An exposed β-strand poses a chemical problem for a binder: its backbone offers hydrogen bonds, but water already supplies those, so a partner must pair with it while also fitting the polar and greasy groups around it. Here such a strand, flanked by loops and short helical stretches, belongs to the glycan binding protein Y3-like domain-containing protein of Exidia glandulosa HHB12029. Everything said here about structures and binding is computed, not measured.

Target sequence: MRVLLISCVITLGLFVRGTRAGCFGGNGQVLDCSAHIDPFCTTQTTAFAAGDTLHACYGQEGHRCDLMTQNLGTANTSKFNDCVTAMNLMQIQCNGMGGTFQVGNFLYTYDPNSPTCALLD

Starting binder, a 68-residue miniprotein: QKYPDEVLVRKEGDRLIVIVIYRPDGEELTMAFTIKATKTGFKSMIKKLPPGLKLTKEQVEEILKVIQ

The two are predicted to dock like this:
């Protein structure tokens, strides 16, 4: 059964085109950031040049949600469904601790964190 | 909210870091863009702002000056 699942990813194209989620260690804030996934992923319909990054910090309940998209490849758009799928996978697979997940050349980050948002210099 | 509370811009080499801060429902939302420091990169960034949020003429002019 496990061999079939690996083969299905390669052979049938039925699955997310990315790699597995890379979960952060147990130092993260257990906070449900899922309400921000759709709004965040909606902002990404125009091109990211190579290396372009979008980071959104959402203040929530005295804590924060850090969501991020980075283009690791040539100029392209971040697809809404890829972004949403990646974020939901990290939320589910990483037990609320957050992580990163790459789909094609886009790296997505879902990171429940503390304290609330602060200015970055 | 139509305009941000604050916009910060810094150039790092051929890259621009733009930080946009606002409070759509009283909770802070900070967006940080790292983009190529070109007019095309900046125009693409503006289209990634949340619906209804836009930059003032003064903020746009400041960012364009930093690009050049």

The binder's third strand runs along target residues Asp52 to Gly59, while its helix meets the region from Thr43 to Phe48. Each variant is built on and compared with the baseline, the best design so far, which changes only when a variant beats it.

Suppose T30A were introduced into the binder. What would happen to its binding?

Prediction: It would probably weaken. Ala30, in the third strand, keeps threonine's backbone hydrogen bond to target Cys57 and adds contact with Leu119. These contacts do not explain the loss, though alanine is generally less suited to strands.

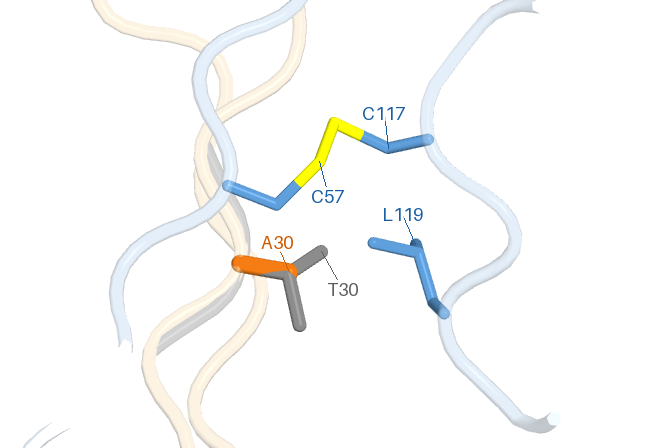
T30A near target Cys57, Cys117 and Leu119, with the old side chain gray, the new one orange and target residues blue. Only one of the repeated predictions is pictured each time, with dashes for its possible hydrogen bonds; the text counts only contacts that most of the models share.

Does L29S affect how the binder binds the target?

Prediction: It doesn't appear to. Leu29, in the same strand, rests against target Tyr58, whereas serine hydrogen-bonds to the backbone of Gly59. The polar contact may offset the lost packing.

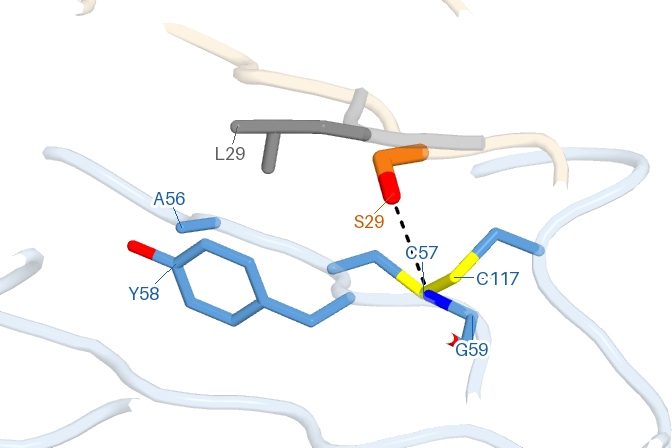
L29S beside target Tyr58 and Gly59.

Would ordering R15H give me a better binder than I have now?

Prediction: No, a far worse one. From the second strand, Arg15 forms a salt bridge with target Asp52, hydrogen-bonds to the Ala50 backbone and lies against Gly51. Histidine, shorter and mostly uncharged, only grazes them, suggesting that reach and charge matter. Binder Met31 also loses contact with target Leu54.

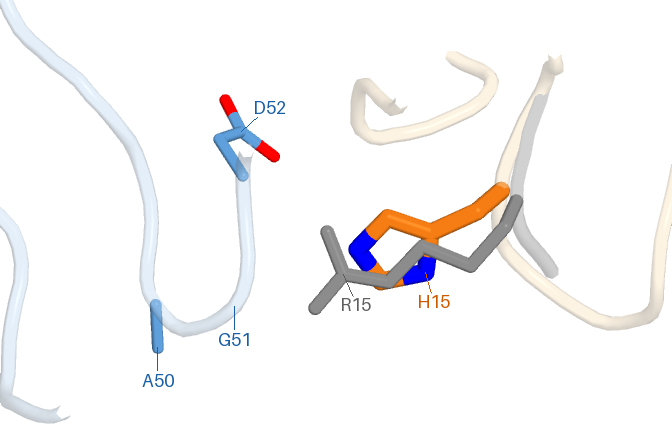
R15H near target Ala50, Gly51 and Asp52.

Is the A32I variant better, worse or the same as the baseline for binding?

Prediction: Better. Ile32 keeps alanine's backbone hydrogen bond to target His55 and now also packs against that residue, although binder Met31 slips off target Leu54. A branched side chain that favors strands and covers more surface plausibly explains the gain. A32I joins the baseline.

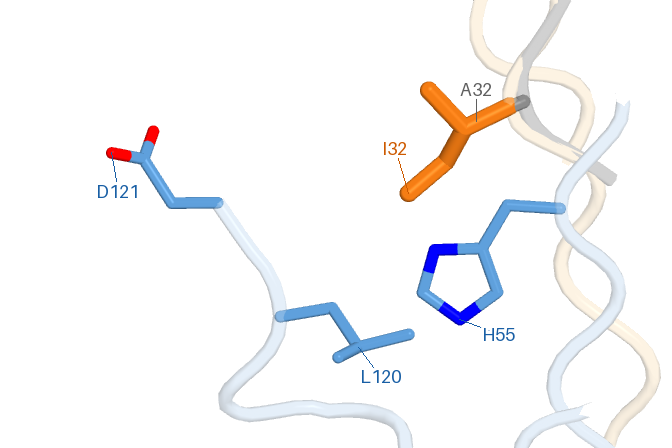
A32I with target His55, Leu120 and Asp121.

Would E27Y+E28M be a stronger or a weaker candidate for binding?

Prediction: Weaker, it seems. In the loop before the third strand, Tyr27 leans on target Gln60, which glutamate only brushed. Met28 preserves the backbone bond to target Gly59 and the contact with Cys117. Removing two surface charges may be costly, but neither substitution can be singled out.

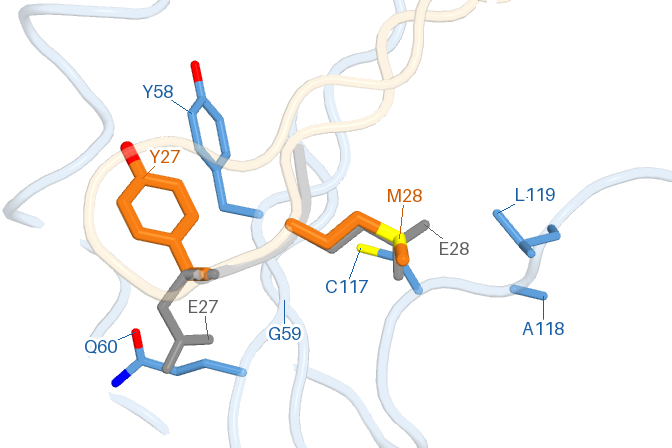
E27Y+E28M near target Gly59, Gln60 and Cys117.

Suppose E27I were introduced. What would happen to binding?

Prediction: Probably little change at all. Glutamate and isoleucine both make only glancing contact with target Gly59 and Gln60, so the charge at this loop position seems dispensable in this baseline.

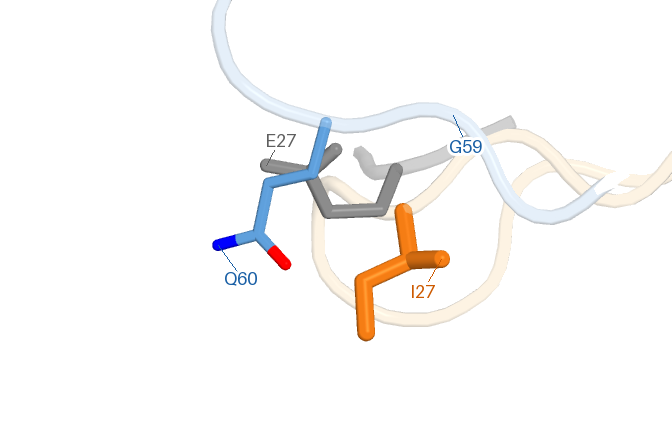
E27I beside target Gly59 and Gln60.

Tell me whether K47L affects binding.

Prediction: It seems to, and binding weakens greatly. Lys47, in the binder's helix, lies against target Thr46. With leucine, no reliable bound arrangement emerges. Lysine may suit this polar edge better, but one packing contact hardly explains so large a loss.

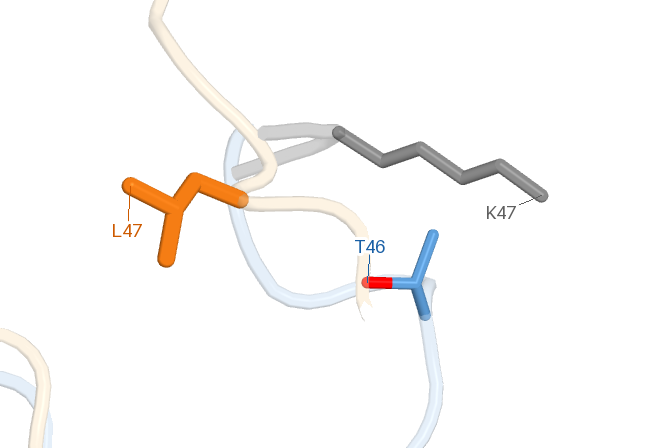
K47L laid onto the earlier design's pose, beside target Thr46.

Would ordering M31R+F33I give me a better binder?

Prediction: No, a much worse one. In the third strand, Met31 only skims target His55 and Ala56, while arginine packs against Ala56 and hydrogen-bonds to Thr43 and Tyr58. Ile33 touches target Leu54, as phenylalanine does. Binder Lys48 gains contact with Leu54 but loses Thr43 and its bond to the Thr46 backbone. That disturbance may outweigh the new bonds, though the pair leaves the cause unresolved.

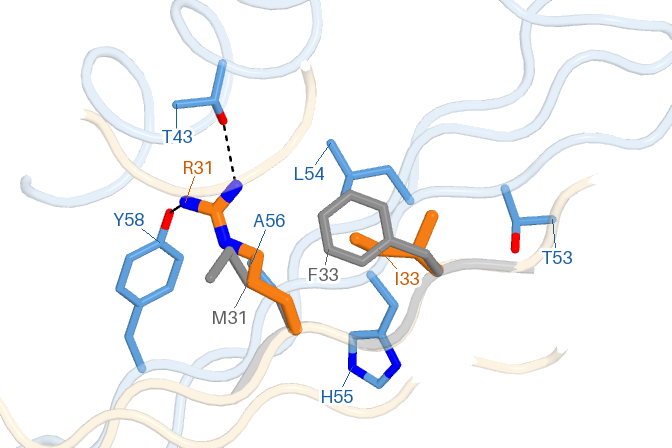
M31R+F33I among target Thr43, Leu54, Ala56 and Tyr58.

Is K48D better, worse or the same as the baseline?

Prediction: Far worse. From the helix, Lys48 packs against target Thr43 and Phe48 and hydrogen-bonds to the Thr46 side chain and the backbones of Thr46 and Ala47. Aspartate yields no dependable model of the complex, probably because a short, negative side chain cannot donate bonds to backbone carbonyls.

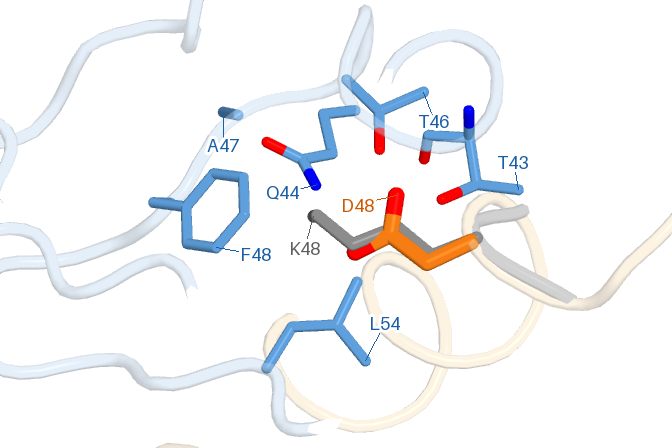
K48D laid onto the earlier design's pose, near target Thr43, Thr46, Ala47 and Phe48.

Would I19T be a stronger or a weaker candidate?

Prediction: Neither; it seems equivalent. In this baseline, position 19 of the second strand makes no lasting target contact as either residue. Binder Lys36 loses its backbone bond to target Asp52 without evident cost.

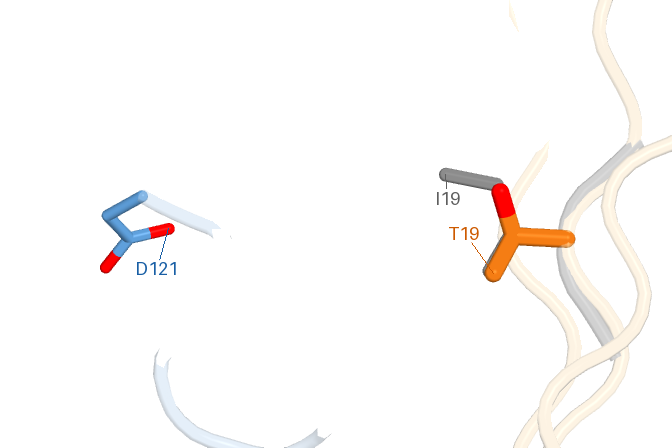
I19T with target Asp121.

What would happen to binding if F33I were introduced alone?

Prediction: It would probably weaken sharply. Phe33 packs against target Leu54, but isoleucine hardly reaches it and the binder shifts. Both ends of the paired strand loosen: binder Glu28 loses target Gly59 and Cys117, and binder Lys36 loses Asp52. Isoleucine's branched shape may fit poorly here, and it could account for the M31R+F33I result by itself.

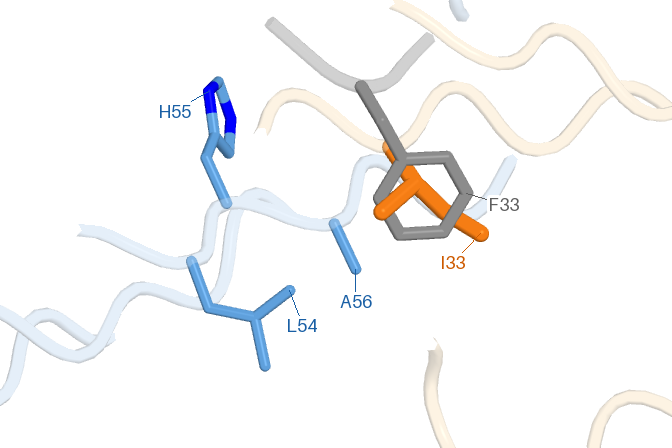
F33I near target Leu54, His55 and Ala56, with the old binder laid onto the new pose.

Does L29N+T34N affect how the binder binds?

Prediction: It seems to, and binding improves. Asn29 keeps leucine's packing against target Tyr58 and adds the Gly59 backbone bond seen with serine. Asn34, further along the strand, retains threonine's backbone pairing with target Thr53. Binder Glu27 and Met31 also settle against target Gly59 and Leu54, respectively. Combining packing and bonding at position 29 may help, but the credit cannot be divided. Both substitutions enter the baseline.

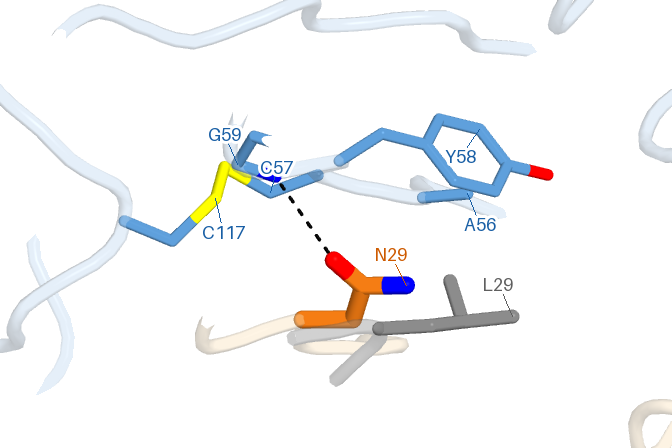
The L29N substitution of L29N+T34N, beside target Tyr58 and Gly59.

Would ordering S44G+K48E give me a better binder?

Prediction: No, a far worse one. In the helix, Gly44 keeps a backbone bond to target Thr46 but loses serine's other bonds to Thr46 and Ala47. Glu48 still touches target Thr43 and Gln44 and bonds to Thr46, yet gives up Phe48 and lysine's bonds to the target backbone. Binder Ile32 gains contact with target Leu120. The result echoes K48D, though glycine may also destabilize the helix.

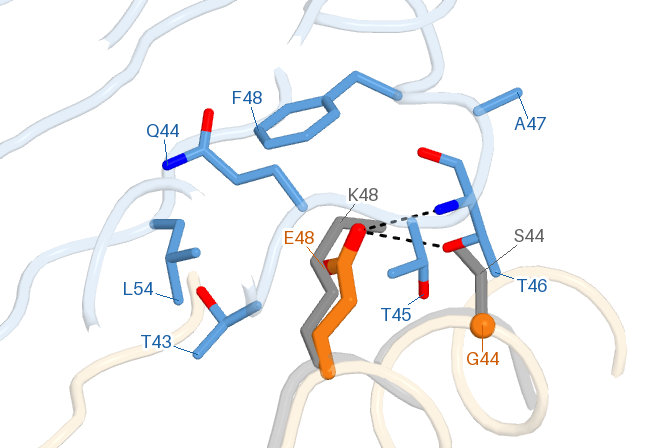
S44G+K48E near target Thr43, Gln44, Thr46, Ala47 and Phe48.

Is F33G better, worse or the same as the baseline?

Prediction: About the same. Glycine gives up phenylalanine's packing on target Leu54 and only brushes Thr53. However, binder Lys48 now meets Leu54 and binder Lys36 meets target Ala49, perhaps compensating. The ring thus seems dispensable, and isoleucine's problem may be its shape, although it was tried on an earlier baseline.

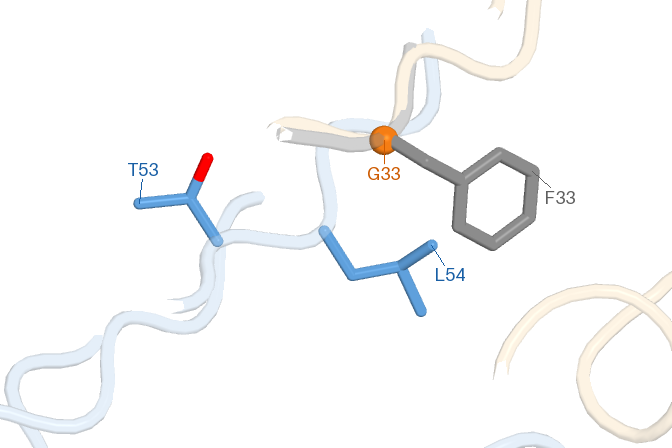
F33G beside target Thr53 and Leu54.

Would R23K be a stronger or a weaker candidate?

Prediction: Neither, it seems. This loop position keeps its positive charge, and neither side chain consistently touches the target.

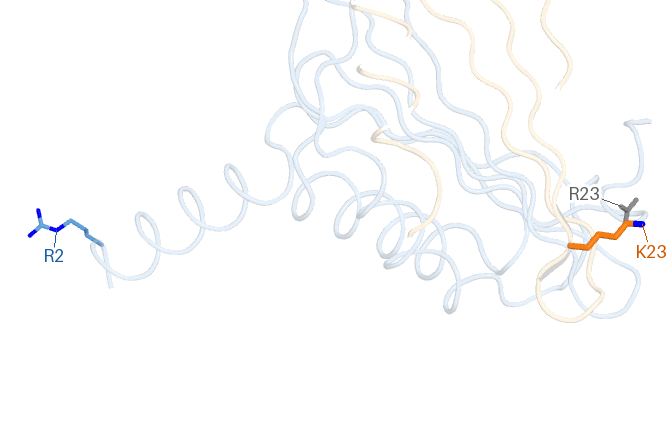
R23K with target Arg2.

Suppose L8K were introduced. What would happen to binding?

Prediction: It would likely improve. Leu8, in the first strand, has no persistent target contact, whereas lysine hydrogen-bonds to the backbone of Asp121, the target's last residue. A long, positive side chain plausibly suits that acidic chain end. Binder Ile21 also gains contact with Asp121, and binder Glu27 packs against and bonds to target Gln60. L8K joins the baseline.

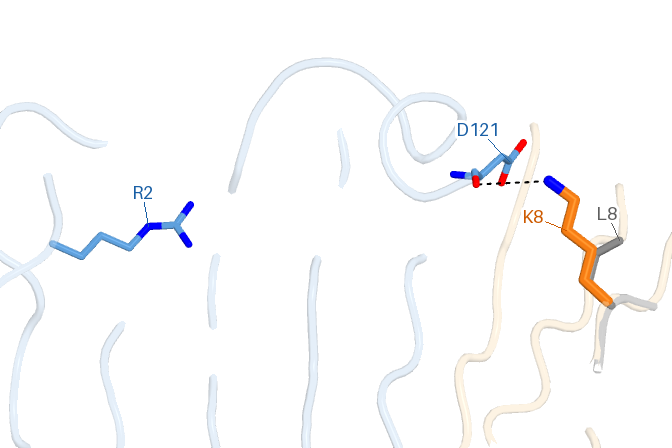
L8K with target Arg2 and Asp121.

Tell me whether T30S affects binding.

Prediction: It doesn't appear to. Serine keeps the backbone pairing with target Cys57 but loses the hydrogen bond that Thr30 now makes to Asp121, which therefore seems expendable. Given the earlier result with alanine, a small polar side chain may be preferred.

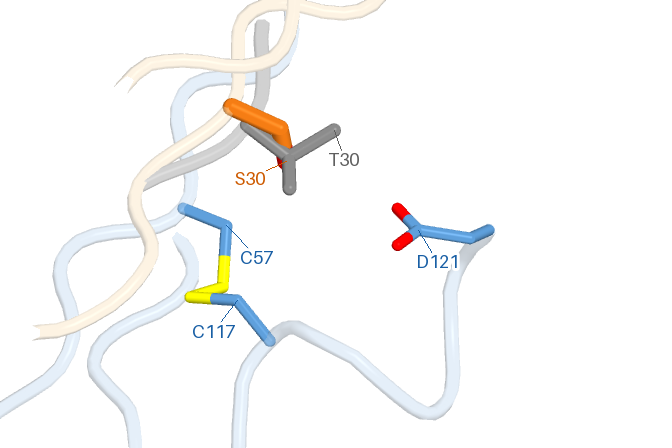
T30S near target Cys57, Cys117 and Asp121.

Would ordering N34Q give me a better binder?

Prediction: No, a worse one. Glutamine keeps asparagine's backbone pairing with target Thr53, but distant contacts disappear: binder Lys8 and Ile21 let go of target Asp121, and binder Glu27 loses its bond to Gln60. The longer side chain may nudge the binder's placement, though the local contacts do not show how.

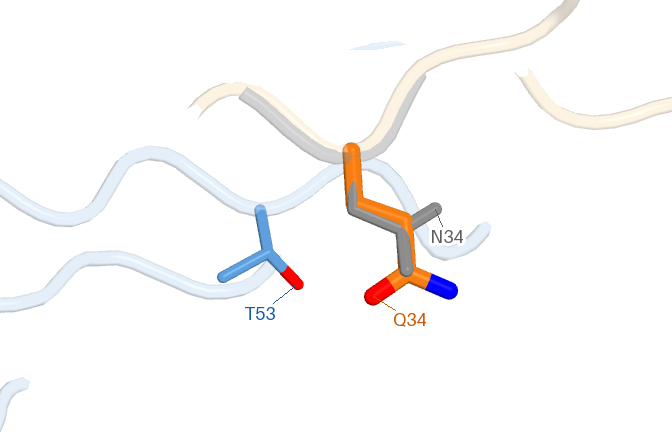
N34Q beside target Thr53.

The best design overall carries L8K+L29N+A32I+T34N. It is predicted to bind far better than the starting binder, with a confidently modelled interface.

Final sequence: QKYPDEVKVRKEGDRLIVIVIYRPDGEENTMIFNIKATKTGFKSMIKKLPPGLKLTKEQVEEILKVIQ

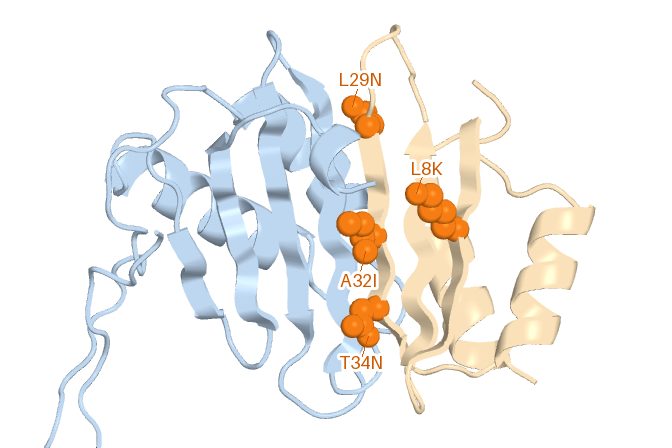
The final complex, with the target pale blue, the binder pale orange and the side chains that differ from the start as orange spheres.

What does this target want from a binder? The predictions favor a strand whose backbone, at binder positions 28, 30, 32 and 34, pairs with target Gly59, Cys57, His55 and Thr53. Along it, they favor threonine or serine at 30, a branched hydrophobic residue at 32 against target His55 and Leu120, and asparagines at 29 and 34, which were only introduced together.

Around the strand, they favor long, positive side chains: binder Arg15 at target Asp52, Lys8 at Asp121, and Lys47 and Lys48 at the Thr46 loop, where binder Ser44 also bonds. Positions 19, 23 and 27 tolerate the single substitutions tried, and 33 tolerates glycine. The predictions argue most strongly against histidine at 15, isoleucine at 33, leucine at 47 and an acid at 48, and more moderately against alanine at 30, glutamine at 34 and the E27Y+E28M pair.